A cysteine on an exposed strand near the N-terminus of acyl-CoA thioester hydrolase lies at the center of the site considered here. An 87-residue minibinder pairs its first strand with this target strand and lays its first helix alongside, while its second strand and a loop reach a neighboring target helix. All structures and binding effects described here are computed, and none has been measured.

Target sequence: MLTYCTRVQPDWIDYNQHLRDAYYGLIFSYATDALMAHIGLDEAGRAATGHTLFTLQAHISYLAQARLGESLQVRTRLLDRDLKRLHIEHSLYREDSDEPLAVSEQMLMNIDSRIARACVFAEVVDARISTLFGQYQGARHSGYCGRTIAIRR

Starting binder sequence: GVDEFNRRLIRRLQRRLLPREFFVAYYVEPLPPSPSDSSGAQRYRATVYWSPFERFRSLSSMTFEALEDEDIEEIASRVVAYVEAQQ

This is the structural model for those sequences.
Amino acid sequence: MLTYCTRVQPDWIDYNQHLRDAYYGLIFSYATDALMAHIGLDEAGRAATGHTLFTLQAHISYLAQARLGESLQVRTRLLDRDLKRLHIEHSLYREDSDEPLAVSEQMLMNIDSRIARACVFAEVVDARISTLFGQYQGARHSGYCGRTIAIRR
Amino acid sequence: GVDEFNRRLIRRLQRRLLPREFFVAYYVEPLPPSPSDSSGAQRYRATVYWSPFERFRSLSSMTFEALEDEDIEEIASRVVAYVEAQQ
Repeated sequence: MLTYCTRVQPDWIDYNQHLRDAYYGLIFSYATDALMAHIGLDEAGRAATGHTLFTLQAHISYLAQARLGESLQVRTRLLDRDLKRLHIEHSLYREDSDEPLAVSEQMLMNIDSRIARACVFAEVVDARISTLFGQYQGARHSGYCGRTIAIRR
Repeated sequence: GVDEFNRRLIRRLQRRLLPREFFVAYYVEPLPPSPSDSSGAQRYRATVYWSPFERFRSLSSMTFEALEDEDIEEIASRVVAYVEAQQ
């Protein structure tokens, strides 16, 4: 499972020394950068293909607090894919815990950067996506995906 | 199994690399048995991605093979040495 690791930085905390909601999003954005590198869309790969990924949608469940200096992991799963899109789950944990602190469900779109339009994945990128998707086919997801924001009665 | 190996390796690498101010990412997958390897130990392919906290450039990476029964501290020391040598 692709795992991005970081530590809560001084610039990411509020006046209660807790990770601010916006910086959960930053951490998930860095985890997406690691996913891009893994499938061949790092800086060199983006230059070679002329492609990038745009985030089209994100849904975040904030489940618990994180504090300055804590070591965190984002575990990334590819839930679904097609020729142009990735449906992913980023789940945030403390280093020594299996209790999620937050979960981000995202839809990503492959974009031809020159014209800012959706396009199919380049062949080498598509192959790497297929390998990543095949490794975790049938794994259980967190249950925080596919939710709508509502007051549940 | 692969999940336990992943957890042990990631924990050790994370504890070694984050204090050195690197963003890191890890990917570990099982490999099929090697015809030339009579030990029977499960083989893994691991990829480590890293970048200094102050950089926004693409992540650097290394890929290596490991055995399930290999000393995790020795694996972690080799990775850390490689990462530091690239700086």

In the starting model, binder V24 and Y26 form backbone hydrogen bonds with target C5 and T3, respectively, and binder R11 and R15 form salt bridges with an acidic patch made of target E95 and D96. Each trial mutates the incumbent, the best design so far, and is compared with it.

## Trial 1: R57N

R57N shortens and neutralizes a binder loop arginine that has no consistent contact with the target. Predicted binding is far weaker, and the starting design remains the incumbent. The variant cannot be placed reliably on the target. Losing a positive charge near acidic target residues may matter, but the contacts do not explain the result.

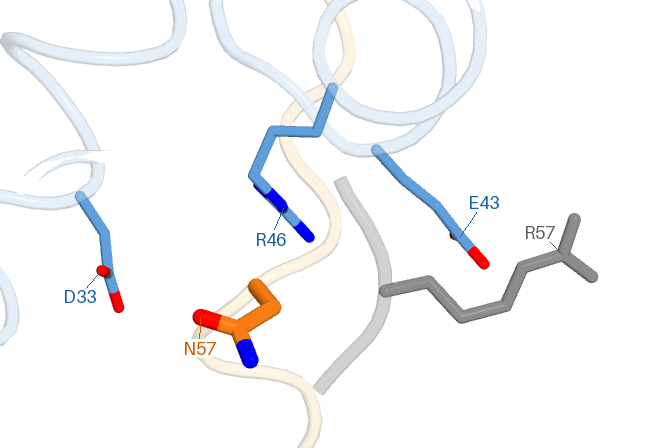
R57N, with the variant laid onto the earlier pose, showing the old side chain in gray, the new one in orange, and target D33, E43 and R46 in blue. Here and below, any dashes link polar atoms that lie close in one sampled model; the text counts only contacts that most of the models share.

## Trial 2: F56P

F56P replaces the adjacent loop residue, a phenylalanine that also lacks a steady partner. Computed binding goes up sharply, and the variant becomes the incumbent. Binder P56 and R57 both now rest against target Y30. Elsewhere, binder F23 reaches target Q9 and binder Y27 reaches target M1, while binder Y26 leaves target C5. Proline restricts the backbone and may hold the loop in a shape that fits the target tyrosine.

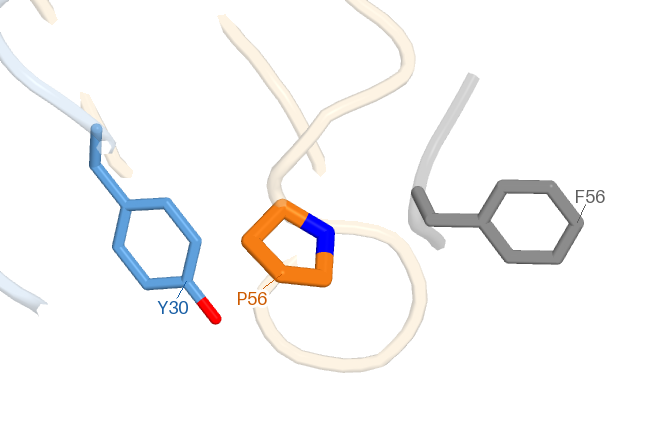
F56P beside target Y30, with the old binder laid onto the new pose.

## Trial 3: Q14S and Y49L

Q14S shortens a first-helix glutamine that touches target C5 and E95 and hydrogen bonds to Q73. Y49L replaces a second-strand tyrosine that lies against target A37 and H38 and hydrogen bonds to the histidine. Predicted affinity is much lower, so neither mutation is kept. No dependable binding mode emerges. Both mutations remove a hydrogen-bonding side chain from its partner, and their effects cannot be separated here.

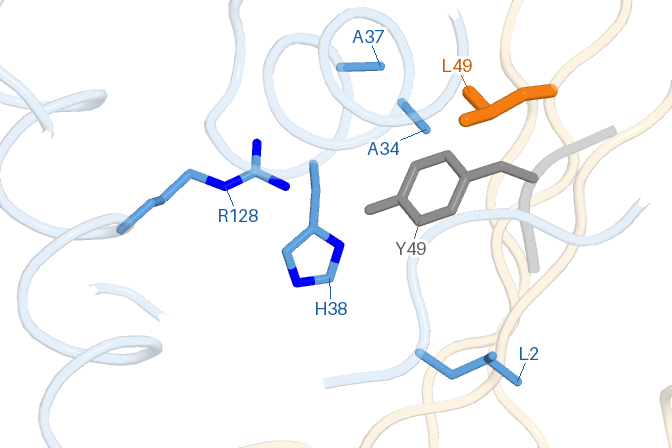
Y49L with target L2, A34, A37, H38 and R128.

## Trial 4: Y26L

Y26L alters a first-strand residue whose only steady contact is now its backbone hydrogen bond with target T3. The mutation is predicted to stabilize the complex and is carried forward. Leucine keeps the same bond and adds nothing new, so the contacts leave the gain unexplained. A smaller hydrophobic side chain may simply fit better beside the paired strands.

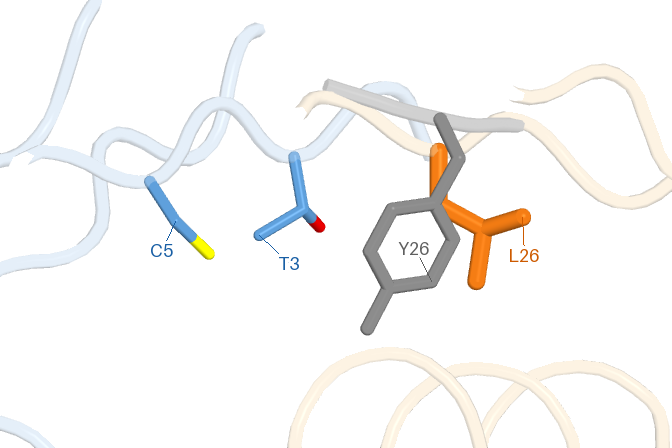
Y26L with target T3 and C5.

## Trial 5: Y27F

Y27F removes the hydroxyl from a first-strand tyrosine that nestles among target M1, L2, H38, L132 and Q135 and hydrogen bonds to the last of these. Predicted binding is essentially unchanged, and the incumbent stays. Phenylalanine loses the hydrogen bond but keeps the same neighbors, suggesting that the hydroxyl contributes little.

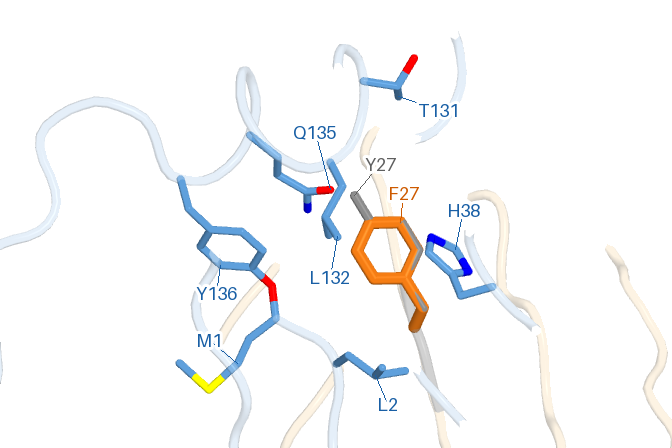
Y27F among target M1, L2, H38, L132 and Q135.

## Trial 6: D3W and E29T

D3W puts a large aromatic group at a first-helix position with no persistent target contact. E29T shortens a first-strand glutamate that only grazes target T131 and Q135. Computed binding goes down, and the pair is set aside. Binder W3 meets target M1, while binder T29 just brushes target Q135. A partly exposed tryptophan or the loss of two negative charges could be responsible, but neither mutation is isolated.

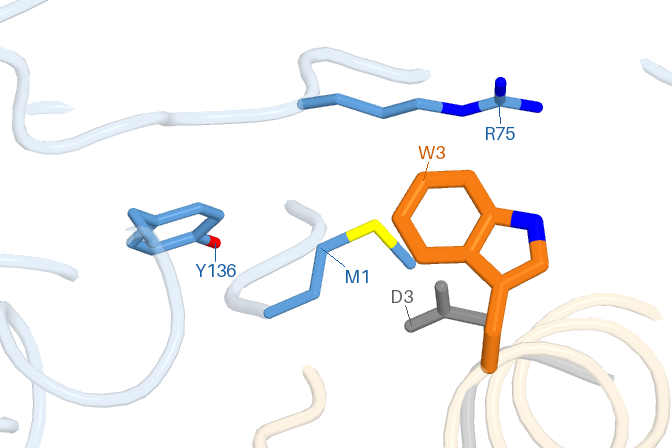
D3W with target M1, R75 and Y136.

## Trial 7: R11M

R11M replaces the first-helix arginine that forms a salt bridge with target D96. Predicted affinity holds level, so the incumbent keeps its arginine. Methionine lies against target E95 instead. Exposed salt bridges often yield little net energy because water competes for both charges, and the new packing may offset what is lost.

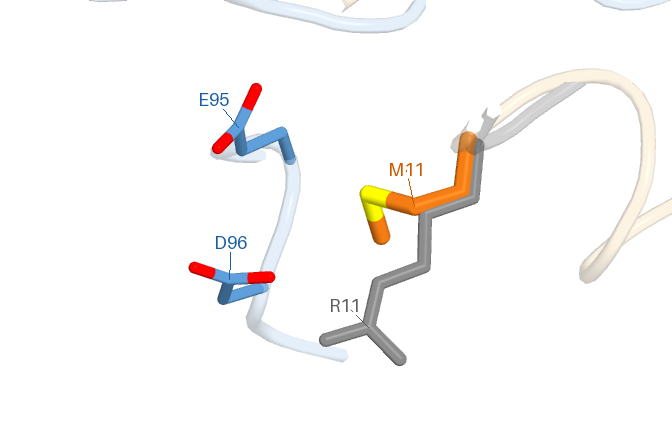
R11M with target E95 and D96.

## Trial 8: Y49E

Y49E substitutes an acid for the second-strand tyrosine that covers target A37 and hydrogen bonds to H38. The change is predicted to destabilize the complex severely and is dropped. The model finds no convincing placement for this binder. Glutamate probably cannot replace the ring's broad packing surface, and its charge is costly to bury. The result also makes Y49L a plausible contributor to the loss in trial 3.

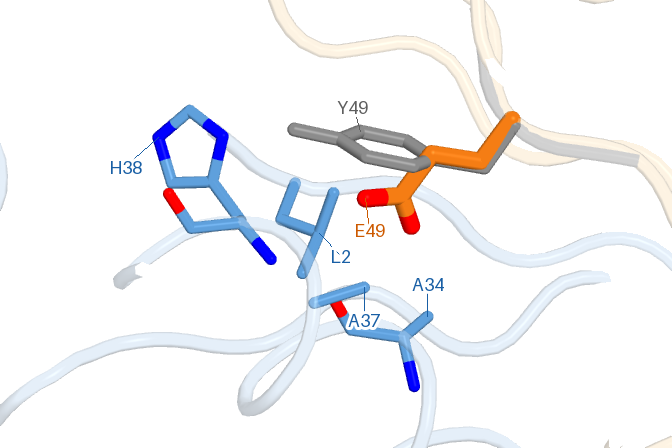
Y49E, with the variant laid onto the earlier pose, beside target L2, A34, A37 and H38.

## Trial 9: A25L

A25L enlarges a first-strand alanine whose methyl group sits against target Y4. Predicted binding is much weaker, and alanine is retained. The variant has no well-defined position on the target. Because binder position 25 lies between the residues that pair with the target backbone, a bulkier side chain probably pushes the strands apart.

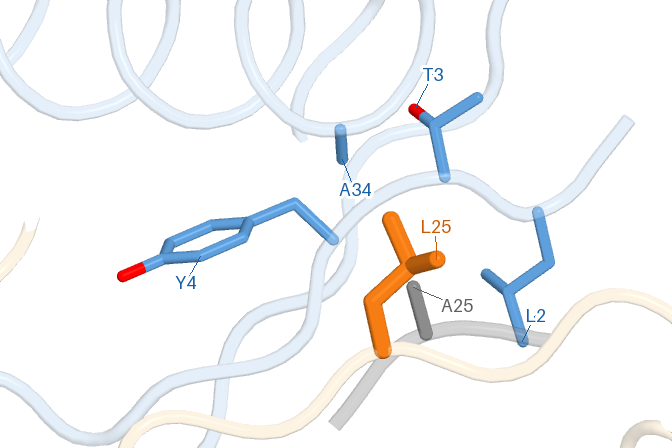
A25L with target L2, T3, Y4 and A34.

## Trial 10: R57E

R57E reverses the charge of the loop arginine, which in the incumbent leans on target Y30 and forms a salt bridge with D33. Computed binding goes down steeply, leaving the incumbent in place. Glutamate finds no lasting partner, binder V24 loses its packing against target C5, and binder Y27 loses target M1. Repulsion from target D33 is likely, although the loss with neutral asparagine in trial 1 suggests that arginine itself is valuable.

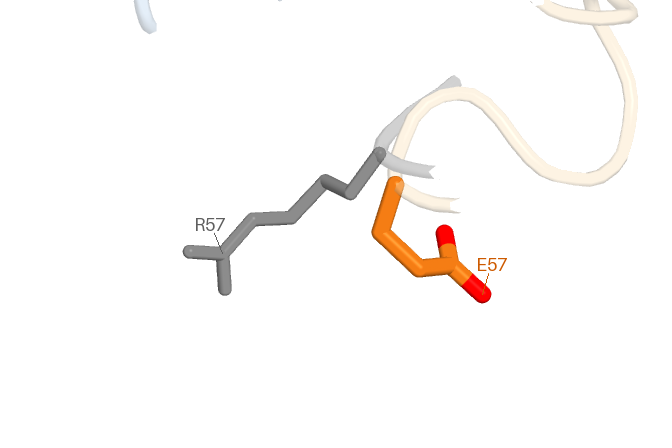
R57E, with the old binder laid onto the new pose and no target residue near enough to draw.

## Trial 11: Q14A and F23N

Q14A trims the helix glutamine that contacts target C5, Q73 and E95. F23N replaces a first-strand phenylalanine lying against target Y4, T6 and W12. Predicted affinity is higher, and both mutations enter the incumbent.

Binder A14 retains only target C5, while binder N23 stays against target Y4 and adds a hydrogen bond to T6. Binder L18 gains target C5 and S71, and binder F53 gains target R7, though binder V24 loses its packing against C5. The smaller side chains may let the helix and strand settle closer to the target, but neither mutation can be credited alone.

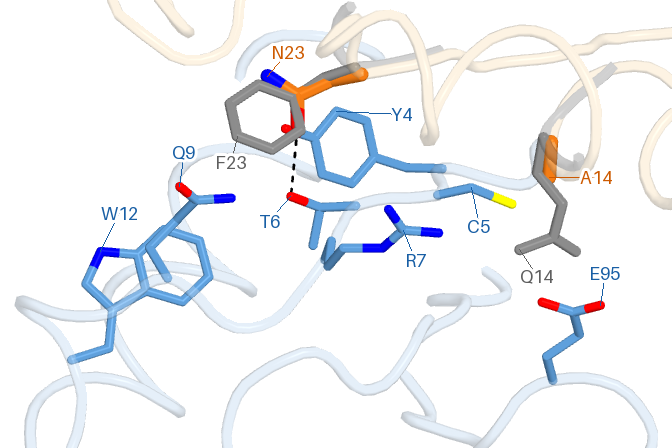
F23N and Q14A with target Y4, C5, T6, R7, W12 and E95.

## Trial 12: D3K

D3K reverses the charge of a first-helix aspartate that now hydrogen bonds to target Y136. There is no appreciable change in computed binding, and the mutation is not adopted. Lysine makes no regular contact with the target, which implies that this peripheral hydrogen bond is dispensable.

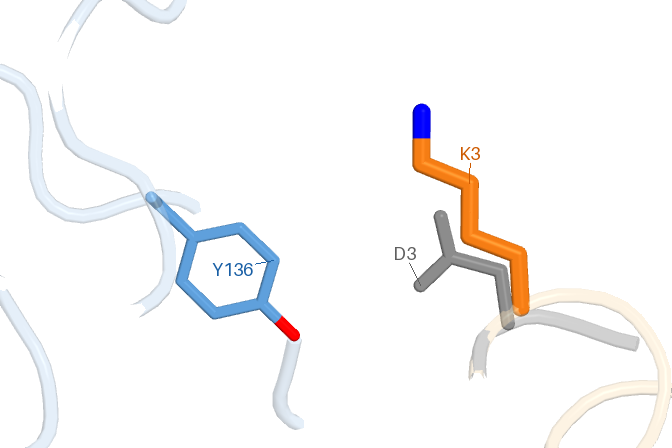
D3K with target Y136.

## Trial 13: Y27F and S36E

Y27F again removes the binder hydroxyl that bonds to target Q135, this time alongside S36E at a loop position with no steady target contact. Predicted affinity is about the same, and the incumbent stands. Binder F27 keeps the tyrosine's packing partners, and binder E36 does not engage the target. The simplest reading, consistent with trial 5, is that both changes are neutral.

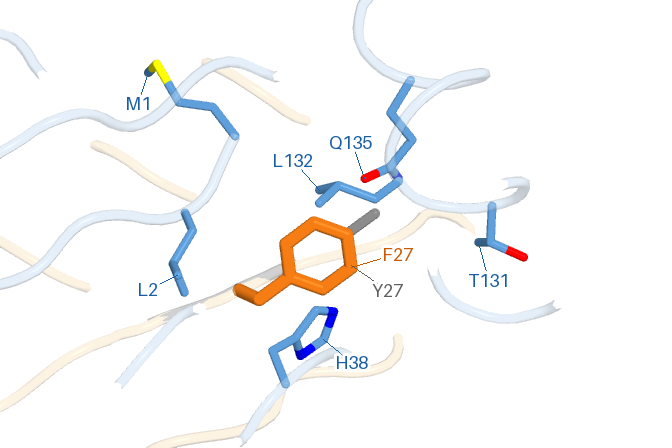
Y27F with target M1, L2, H38, T131, L132 and Q135.

## Trial 14: N6Q and Y27F

N6Q lengthens a first-helix asparagine that hydrogen bonds to the backbone of target M1, and Y27F removes the hydroxyl directed at target Q135. The pair is predicted to leave the complex about as stable as before and is not carried forward. Binder Q6 keeps the M1 bond and adds one to target T3. Binder F27 loses the Q135 bond and its contact with M1. These changes may cancel, or each may be too small to matter.

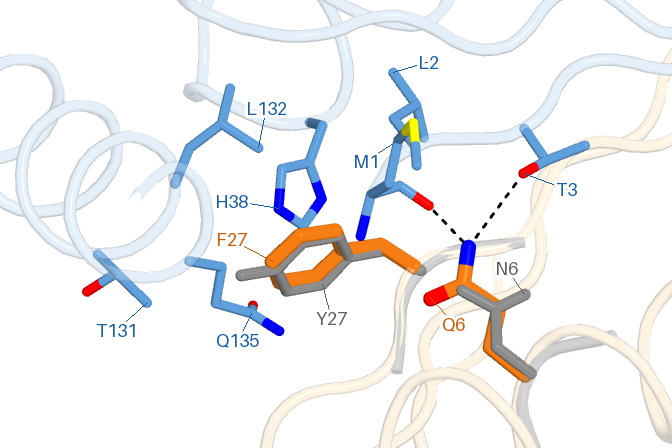
Y27F and N6Q with target M1, L2, T3, H38, L132 and Q135.

## Trial 15: Y27L

Y27L removes the aromatic ring that spans target M1, L2, H38, L132 and Q135. Computed binding scarcely moves, so tyrosine stays. Leucine touches only target L2 and H38, and binder L18 loses target S71. Hydrophobic cover of L2 and H38 may be all that this position needs to supply, despite the tyrosine's wider reach.

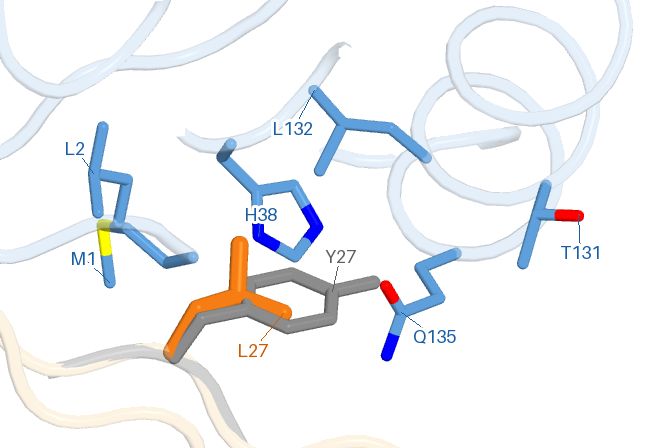
Y27L with target M1, L2, H38, L132 and Q135.

## Trial 16: D3E and N6H

D3E and N6H alter the first-helix residues that hydrogen bond to target Y136 and the target M1 backbone, respectively. Predicted binding is comparable to that of the incumbent, which is retained. Binder E3 has no stable contact. Binder H6 keeps the backbone bond, lies against target M1 and T3, and hydrogen bonds to T3, while binder Y27 loses target L2. This end of the helix appears to exchange contacts with little consequence.

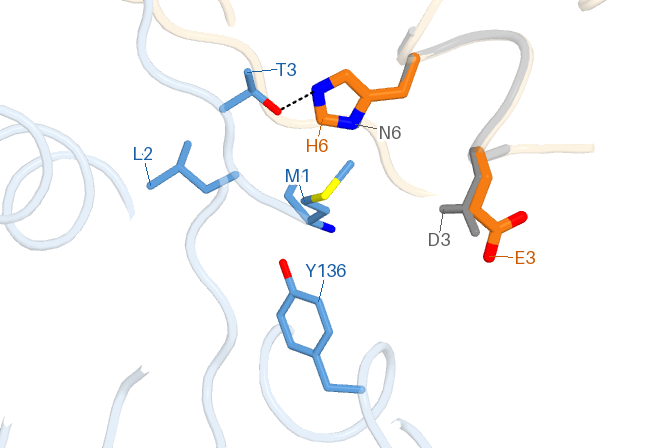
N6H and D3E with target M1, L2, T3 and Y136.

## Trial 17: V2M and L59F

V2M lengthens a first-helix valine in marginal contact with target Q135, and L59F enlarges a loop leucine resting on target D33 and A34. Predicted affinity shows no clear shift, and neither mutation is kept. Binder M2 remains marginal, while binder F59 extends to target Y4 and A37. Binder R7 gains a salt bridge with target D98 and binder Y49 reaches target L2, but binder N6 loses its bond to target M1. There seems to be room for the ring, without a net benefit from the pair.

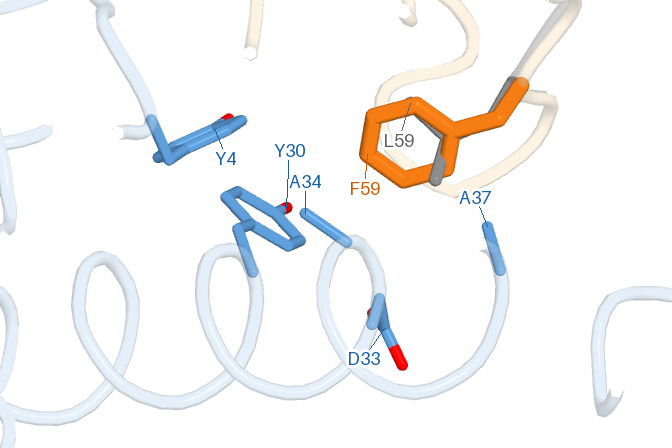
L59F with target Y4, Y30, D33, A34 and A37.

## The best design and what the target favors

The best design is the incumbent from trial 11, carrying Q14A, F23N, Y26L and F56P. Its predicted binding is far stronger than that of the starting design, and its interface is modelled with confidence.

Final binder sequence: GVDEFNRRLIRRLARRLLPREFNVALYVEPLPPSPSDSSGAQRYRATVYWSPFERPRSLSSMTFEALEDEDIEEIASRVVAYVEAQQ

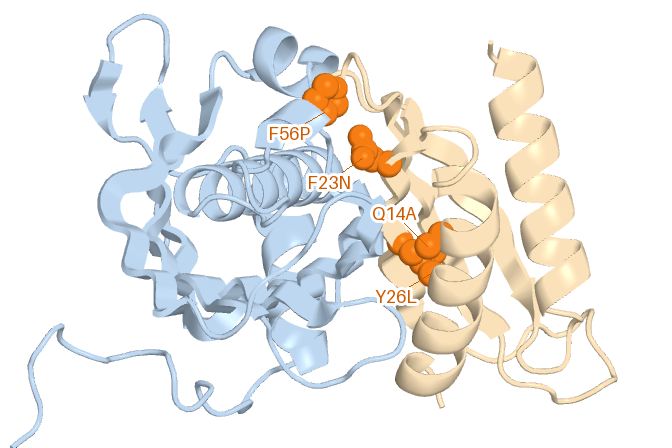
The final complex, with the target in pale blue, the binder in pale orange, and side chains that differ from the start as orange spheres.

The predictions favor a binder strand that pairs with target T3 and C5 through the backbone of positions 26 and 24, with a small alanine between them facing target Y4. Leucine is preferred to tyrosine at binder position 26. Alanine at 14 and asparagine at 23 are favored as a pair, facing target C5 and T6.

Against the target helix, the predictions favor proline at binder position 56 beside target Y30, arginine at 57 for target Y30 and D33, and tyrosine at 49 over target A37 and H38. Binder position 27 accepts tyrosine, phenylalanine or leucine, so a sizable hydrophobic group appears sufficient. Positions 2, 6, 11, 36 and 59 tolerate the substitutions tried, and position 3 accepts either charge.

The changes to avoid, judged by computed binding, are added bulk at binder position 25, replacement of the tyrosine at 49, and loss or reversal of the positive charge at 57.